Antibody variants against an ASCH domain-containing protein

The target is an ASCH domain-containing protein from Bacteria candidate phyla.

Target sequence, whose residues carry no prefix: MIHELKLQPAPFNAITAGTKGIECRLYDEKRQQIQLGDTLIFKRNPELEQTISAEVIGLLRYPTFSALFADFSPQMFGGESVEALEKLIYSFYSKEDEAKFGVLGIRIRLVD

Starting antibody Fv, with heavy (H:) and light (L:) chains each numbered sequentially: VH: QITLKESGPTLVKPTQTLTLTCTFSGFSPTLKHKIFSWIRQPPGKALEWLASILDSYKADYNPSLKSRLTVTKDTSKNQVVLTMTNMDPVDTATYYCARTIVDVFFYWGQGTLVTVSS VL: DIQMTQSPSSLSTSVGDRVTITCRASQDINDDLAWYQQKPGKAPKLLIYDATTLQSGVASRFSGSGSGTDFTFTISSLQPEDVATYFCQQSRIQPLTFGQGTKLEIK

Structure prediction before any mutation:
């Protein structure tokens, strides 16, 4: 299955640089469709013209973003610290939705 | 200025296989990572998504039609090809190809009407 | 599958009037909704995506609002060239699905 994901410039650049290896989202009904071996196409906001292709090599289920961020270095998510990652992620997602759906960490491998 | 154009037969007999070609232009630098879709519209009815393709090994199909559909992509010819088997009069529709970005159809071809009848 | 239901099925109104069309999804689609215009004999044209974002080159009299399951498309002041059928489309979960359309006419 093919999944197109929009990214802000900083996390997009971190994937291009090879330092960000995990993308994280709410485990909502849309993300429950993602399976191992699926193709991700990351698109750089706001123009959505620059793209990166990746393969899903791991699916990590967590109750909260904080629990996910605690298990890996911040650089794996494209961030400088857990505090910075939490401030950014909770600007996009509410604690109520996090509690309802849980969190998905998507481990990626770049493909050409 | 992105353009898309559908081509193929306008009349097909029941049980025959339909083959439609979509030809693209105005994409730079490459067709890599660009998703294209096929959508149909029966006369006076709603649009129906058929398939989306990234490349010939990576395509998604409408589950209701998946057994009858194959989509391929030929980047050397700037083409996407739809094959639909076992055509029936209920498949009479205008068939469109579209440039797809995050499951939204940004640019459409003019469409081609395909009539399925004896 | 996510069913998209539009209301009304047809609408006849005067130039300069405010036009409102609604679209309901059978389940939560967040803001993953697009609106298209289709003139007779023509392909659909994208007007709005992500529920509220105007596509480049689309007139500012067109707007979209809503999230979750209930969405609204608005033409602030109807123009003669706006006579068309309008469709909503959910872009959240495959199979991608469309509303049945709203035919807009001028009195």
């Amino acid at each position: 299955m093919i999944h197109e994901l929009k990214l802000q410039p900083a996390p997009f650049n971190a994937i291009t640089a090879g330092t960000k290896g995990i993308e994280c989202r709410l485990y909502d009904e849309k993300r429950q469709q993602i399976q191992l071996g699926d193709t991700l196409i990351f698109k750089r906001n706001p123009e959505l013209e620059q793209t990166i292709s990746a393969e899903v090599i791991g699916l990590l289920r967590y109750p909260t973003f904080s629990a996910l961020f605690a298990d890996f270095s911040p650089q794996m998510f494209g961030g400088e610290s857990v505090e910075a990652l939490e401030k950014l992620i909770y600007s996009f997602y509410s604690k109520e939705d996090e509690a309802k759906f849980g969190v998905l960490g998507i481990r990626i491998r770049l493909v050409d | 200025q992105i353009t898309l154009k559908e081509s193929g037969p306008t009349l097909v007999k029941p049980t025959q296989t339909l083959t439609l070609t979509c030809t693209f232009s105005g994409f730079s630098p490459t067709l890599k990572h660009k998703i294209f879709s096929w959508i149909r519209q029966p006369p006076g009815k709603a649009l129906e998504w058929l398939a989306s393709i990234l490349d010939s090994y990576k395509a998604d199909y409408n589950p209701s039609l998946k057994s009858r559909l194959t989509v391929t992509k030929d980047t050397s010819k700037n083409q996407v090809v739809l094959t639909m088997t076992n055509m029936d009069p209920v498949d009479t529709a205008t068939y469109y190809c579209a440039r797809t970005i995050v499951d939204v159809f940004f640019y459409w071809g003019q469409g081609t009407l395909v009539t399925v009848s004896s | 599958d996510i069913q998209m239901t539009q209301s009304p099925s047809s609408l006849s109104t005067s130039v300069g009037d405010r036009v409102t069309i609604t679209c309901r999804a059978s389940q939560d689609i967040n803001d993953d909704l697009a609106w298209y215009q289709q003139k007779p004999g023509k392909a659909p044209k994208l007007l709005i995506y992500d529920a509220t974002t105007l596509q480049s080159g689309v007139a500012s009299r067109f707007s979209g609002s809503g999230s979750g399951t209930d969405f609204t498309f608005t033409i602030s002041s109807l123009q003669p060239e706006d006579v068309a059928t309008y469709f909503c489309q959910q872009s959240r979960i495959q199979p991608l699905t469309f509303g049945q359309g709203t035919k807009l006419e001028i009195k």

All structures and statements about binding here come from computation, not from measurement.

The first design carries H:R99→Q in CDR-H3, where the arginine lies close to the like charge of K43. Predicted affinity is about the same, so the starting antibody remains the baseline. The glutamine has no lasting contact with the target. Any relief from repulsion may be offset elsewhere, as H:D103 now sits near the like charge of E4, and H:H33 loses I41 and I52.

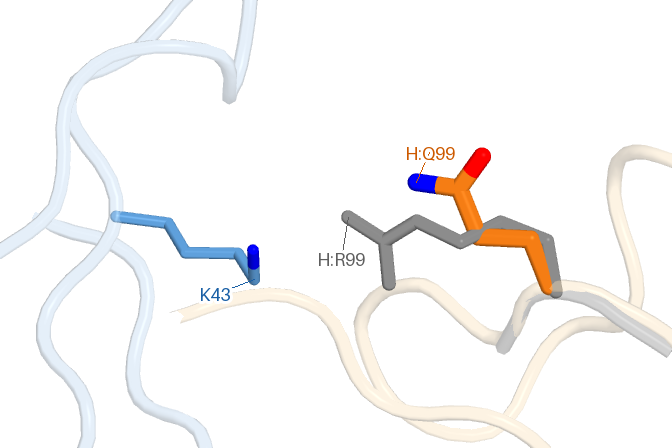
H:R99→Q beside K43, with the old side chain in gray, the new one in orange and the target in blue. The close-ups each come from a single predicted structure, whose polar contacts are dashed; only those that persist from model to model count as bonds in the text.

H:L54→M replaces a CDR-H2 leucine that rests against I2 and I41, two hydrophobic strand residues. The calculation strongly disfavors it. The complex cannot be modelled reliably, so no contacts explain the loss, though a flexible methionine may fit this patch less well than a compact, branched leucine.

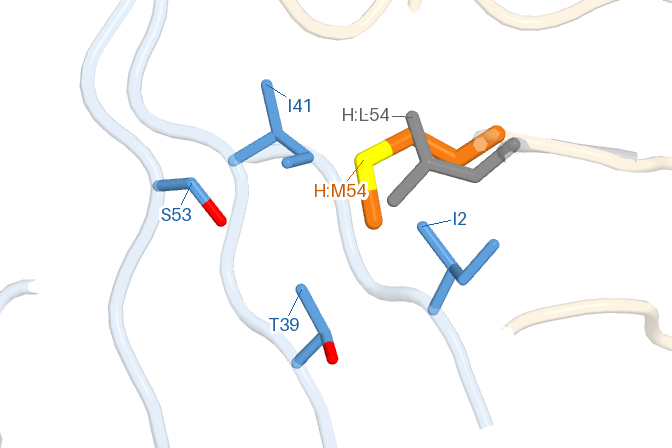
H:L54→M with I2, T39, I41 and S53.

In CDR-L3, L:R92→Y changes an arginine that forms a salt bridge with D28 and leans on K30. Predicted affinity rises sharply, and this design becomes the baseline. The tyrosine lies against E29 and K30 and hydrogen bonds to the K30 backbone, while neighboring L:I93 also gains contact with K30. Although this patch is charged, a ring covering the carbon portions of its side chains seems to be worth more than the ion pair.

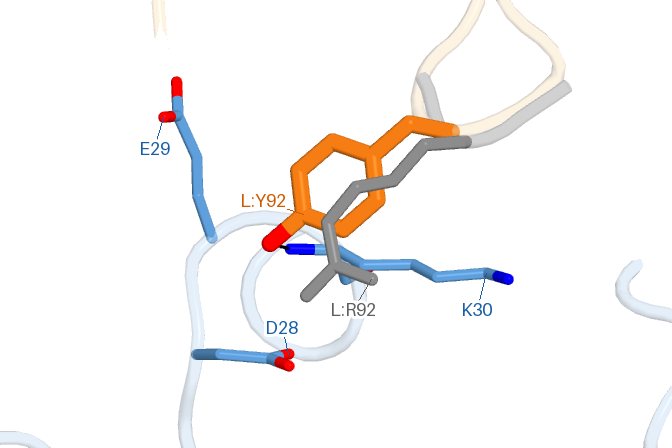
L:R92→Y with D28, E29 and K30.

H:I101→T alters a CDR-H3 isoleucine that only grazes E4, K43 and L48 in the baseline. The design is predicted to bind worse and is set aside. The threonine actually settles against K43 and L48, but L:Y92 loses its contact with E29. That loss, or the cost of partly burying a hydroxyl, may outweigh the closer local fit.

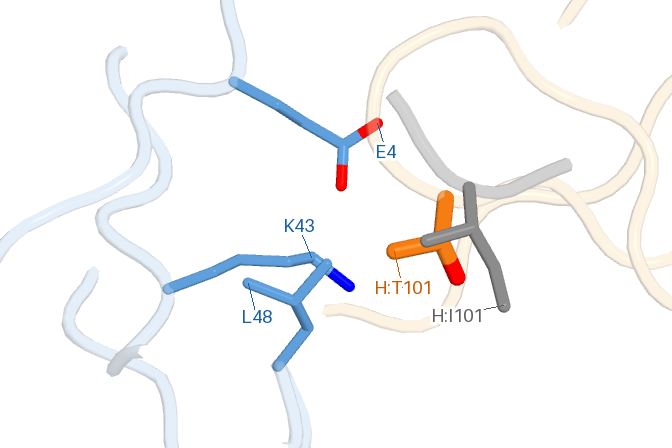
H:I101→T with E4, K43 and L48.

L:Q94→L replaces a CDR-L3 glutamine in contact with M1. The calculation shows no clear preference, and the glutamine stays. Leucine keeps the M1 contact, and its backbone hydrogen bonds to Q33. A more hydrophobic partner for the methionine apparently adds little.

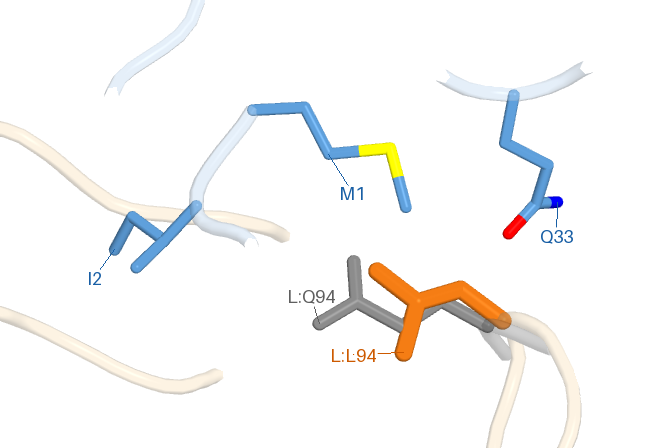
L:Q94→L with M1, I2 and Q33.

H:D60→S shortens a CDR-H2 aspartate that touches M1 and I2 and hydrogen bonds to the I2 backbone. This mutation is predicted to destabilize the complex. Serine makes no persistent contact, and although H:I101 gains L48, H:H33 loses I52, H:L54 loses I41 and H:K58 no longer rests on T39. The aspartate probably serves as an anchor that holds nearby residues against the target's strands.

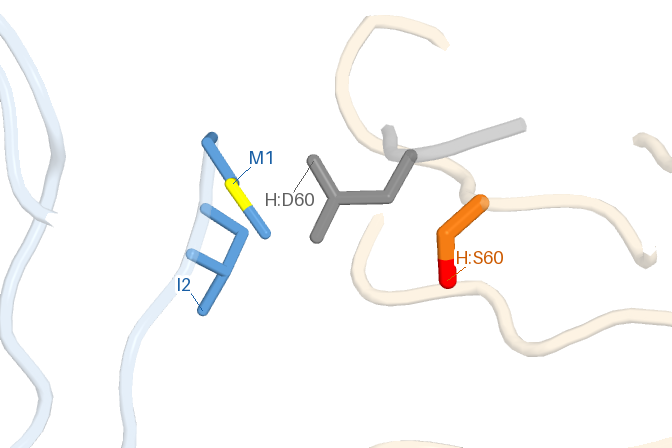
H:D60→S with M1 and I2.

H:D60→F puts an aromatic ring in place of the same aspartate beside M1 and I2. Predicted affinity falls steeply. The ring touches I2, but the backbone hydrogen bond and the M1 contact are gone. H:H33, H:K58 and L:Q94 also lose contacts, while H:L31 reaches E49 and H:I101 reaches L48. Bulk seems to shift the interface without replacing the polar anchor.

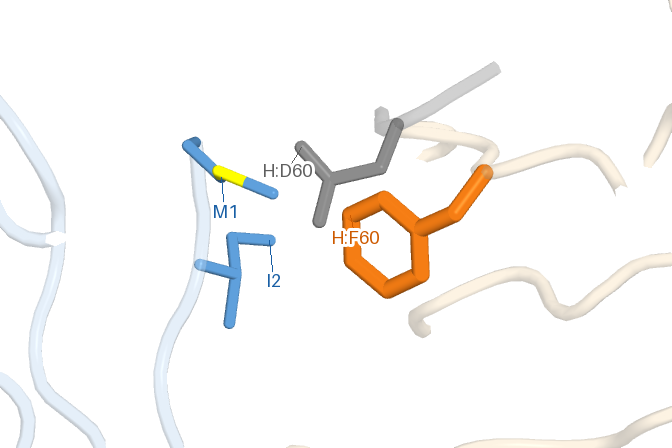
H:D60→F with M1 and I2.

H:V102→F enlarges a CDR-H3 valine that contacts K6 and hydrogen bonds through its backbone to E4. The design is predicted to bind better and becomes the baseline, with L:Y92 retained. Phenylalanine keeps the backbone bond and spreads across E4, L5, K6 and K43. The salt bridge between L:D50 and K6 is lost, but broader coverage of these strand residues probably more than compensates.

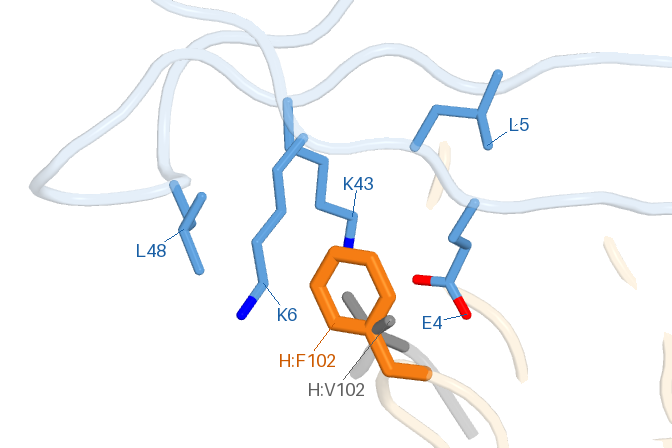
H:V102→F with E4, L5, K6, K43 and L48.

H:Y57→G removes a CDR-H2 side chain that has no regular contact with the target. The mutation is predicted to stabilize the complex and joins the baseline. Glycine does not engage the target either, but adjacent H:K58 now reaches M1. The effect is presumably indirect: glycine allows backbone angles that other residues resist, which may let the loop seat itself better.

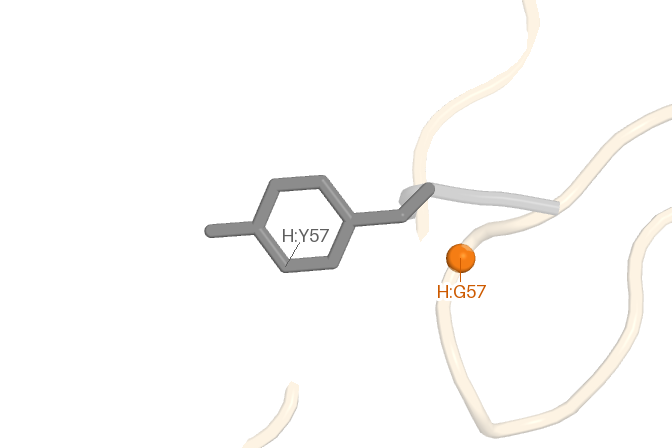
H:Y57→G, with no target residue near enough to be drawn.

In CDR-L1, L:N30→S changes an asparagine that just brushes D28. Predicted binding is essentially unchanged, as is the baseline. Serine has no consistent partner on the target, which suggests that the original contact contributes little.

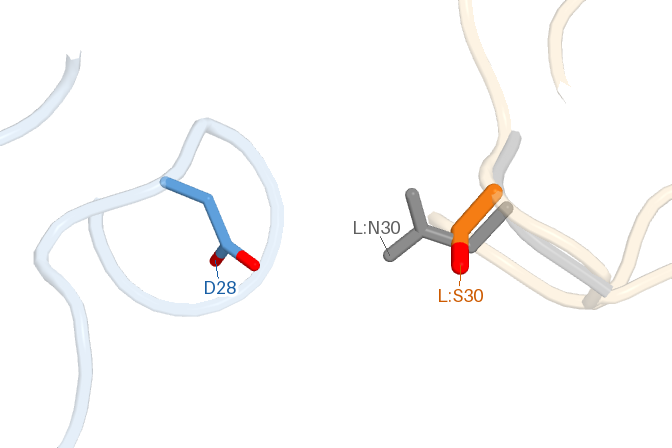
L:N30→S with D28.

H:L54→H places a polar ring where leucine meets I2 and I41. The design underperforms the baseline in silico. Histidine still touches both isoleucines, and H:I35 gains I41, but H:H33 loses its hydrogen bond to T51. Taken with the methionine result, this suggests that the site depends on leucine's shape as well as its hydrophobicity.

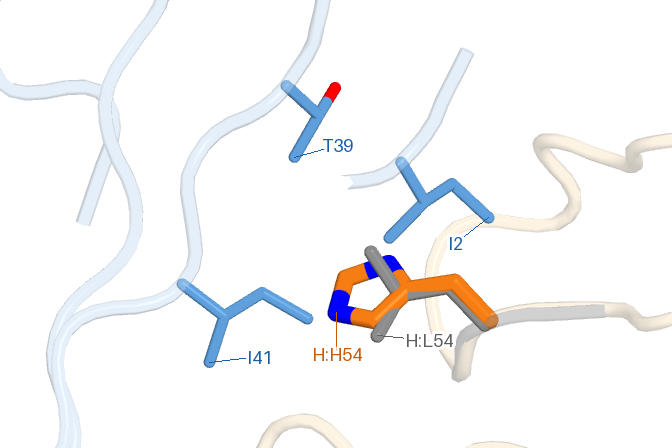
H:L54→H with I2, T39 and I41.

L:Y92→I replaces the tyrosine that covers E29 and K30 and bonds to the K30 backbone. Predicted affinity falls, so the tyrosine is kept. Isoleucine touches K30 and makes a backbone hydrogen bond to Q33, but the E29 contact and the bond to K30 disappear, and L:I93 loses K30 too. The tyrosine's advantage therefore seems to lie in its reach and hydrogen bonding, beyond simple hydrophobicity.

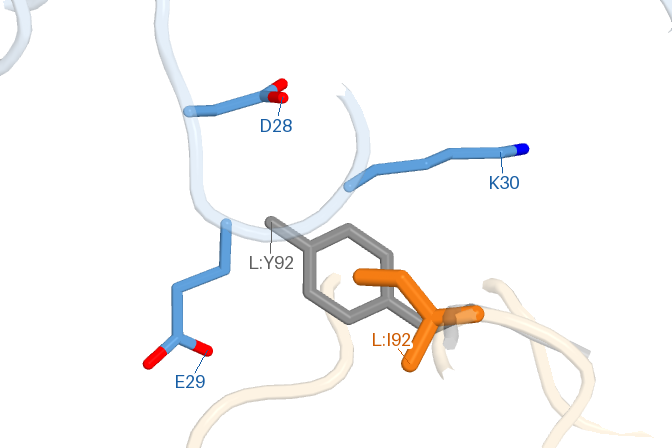
L:Y92→I with D28, E29 and K30.

H:K32→M removes the charge from a CDR-H1 residue that only skims T51 in the baseline. The two designs perform alike in silico, and the lysine stays. Methionine meets T51 just as lightly, so the position appears to be peripheral.

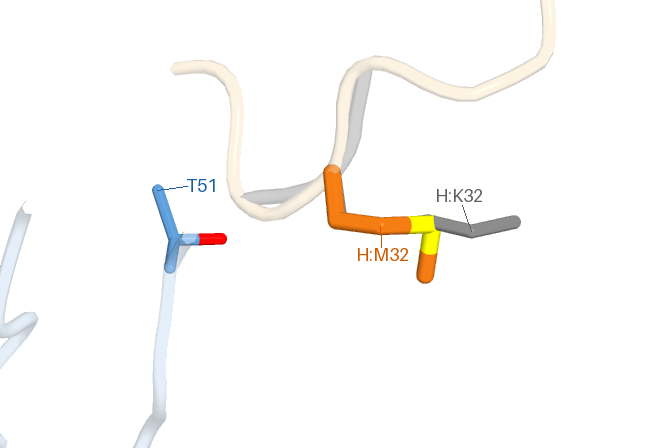
H:K32→M with T51.

L:D28→Y exchanges a CDR-L1 aspartate in marginal contact with E29 for an aromatic residue. The mutation is neither favored nor disfavored by the calculation and is not carried forward. The tyrosine's contact with E29 is equally marginal, and L:Y92 loses its bond to the K30 backbone. A ring probably offers little where it cannot lie against the target.

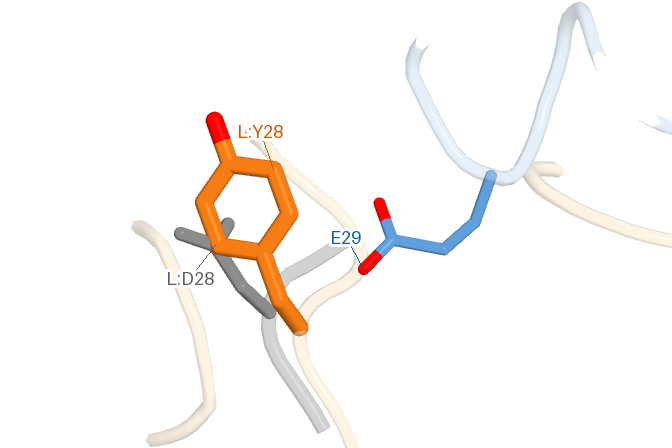
L:D28→Y with E29.

H:H33→N shrinks a CDR-H1 histidine that contacts I41, T51, I52 and S53 and hydrogen bonds to T51. Predicted affinity holds about level, and the baseline stands. Asparagine keeps only the I41 contact and the bond to T51, which may be the interactions that matter most here.

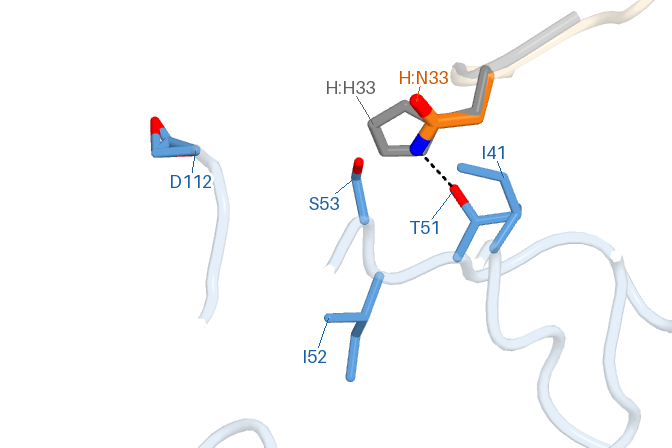
H:H33→N with I41, T51, I52, S53 and D112.

L:Q94→I changes the glutamine that touches M1 and, in the current baseline, hydrogen bonds through its backbone to Q33. The design is predicted to bind about as well and is not adopted. Isoleucine preserves both interactions, so neither seems to need the side-chain amide.

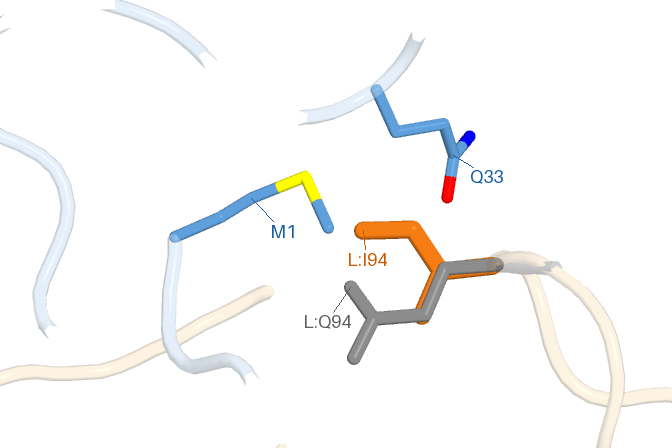
L:Q94→I with M1 and Q33.

H:D60→I substitutes a branched hydrocarbon for the aspartate that contacts M1 and I2 and bonds to the I2 backbone. The design is predicted to bind far worse. No dependable binding geometry emerges, so its contacts cannot be described. Like serine and phenylalanine, isoleucine lacks the carboxylate, which supports the idea that this group anchors the loop.

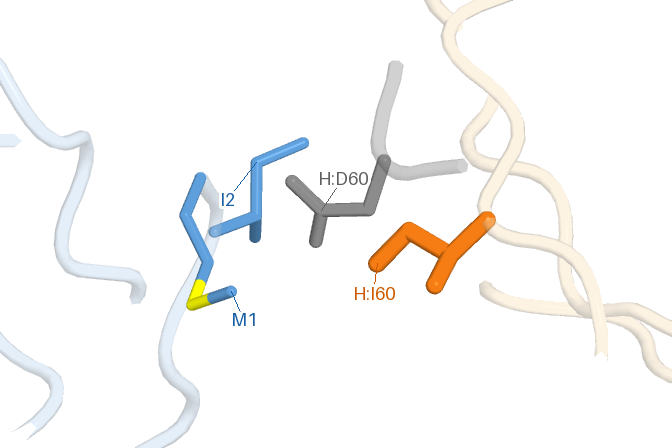
H:D60→I with M1 and I2.

L:Q94→L recurs, now on the baseline containing H:F102 and H:G57, where the glutamine contacts M1 and its backbone bonds to Q33. Once again predicted affinity hardly moves, and the glutamine is kept. Leucine reproduces both interactions, consistent with a tolerant position.

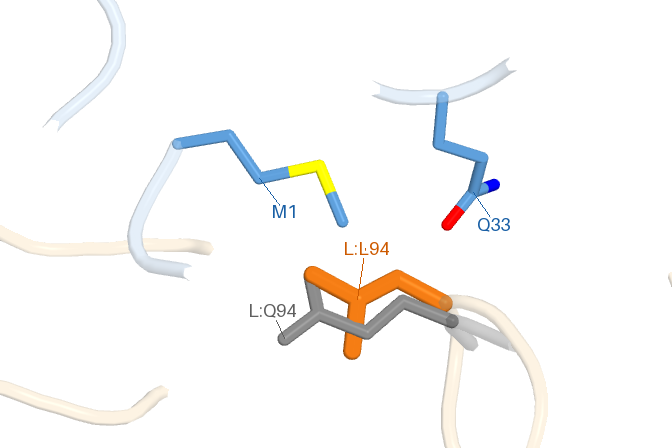
L:Q94→L with M1 and Q33.

The best design overall carries L:R92→Y/H:V102→F/H:Y57→G. It is predicted to bind far better than the starting antibody, and its interface is modelled with confidence.

Its sequence is: VH: QITLKESGPTLVKPTQTLTLTCTFSGFSPTLKHKIFSWIRQPPGKALEWLASILDSGKADYNPSLKSRLTVTKDTSKNQVVLTMTNMDPVDTATYYCARTIFDVFFYWGQGTLVTVSS VL: DIQMTQSPSSLSTSVGDRVTITCRASQDINDDLAWYQQKPGKAPKLLIYDATTLQSGVASRFSGSGSGTDFTFTISSLQPEDVATYFCQQSYIQPLTFGQGTKLEIK

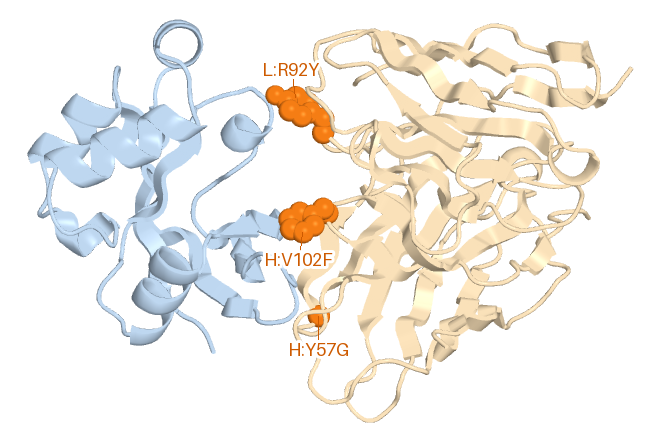
The whole final complex, with the target in pale blue, the antibody in pale orange and the side chains that differ from the start as orange spheres.

Against this target, the predictions favor a binder that holds the N-terminal segment and nearby strands with its heavy chain and covers the region around K30 with its light chain. H:D60 is best left as an aspartate bonded to the I2 backbone, and H:L54 as a leucine against I2 and I41. Aromatic rings are favored where they can lie across the target's side chains: H:F102 over E4, L5, K6 and K43, and L:Y92 over E29 and K30. Each is preferred even at the cost of a salt bridge. Isoleucine is preferred to threonine at H:I101, and glycine to tyrosine at H:G57, probably for the sake of loop shape. At H:H33, either histidine or asparagine supplies the hydrogen bond to T51.

The predictions argue against removing the H:D60 carboxylate, changing the shape of H:L54 even to methionine, or trading the L:Y92 ring for an aliphatic side chain. They show little to gain from a more hydrophobic residue at L:Q94, or from the mutations tried at H:R99 and at the peripheral positions H:K32, L:D28 and L:N30.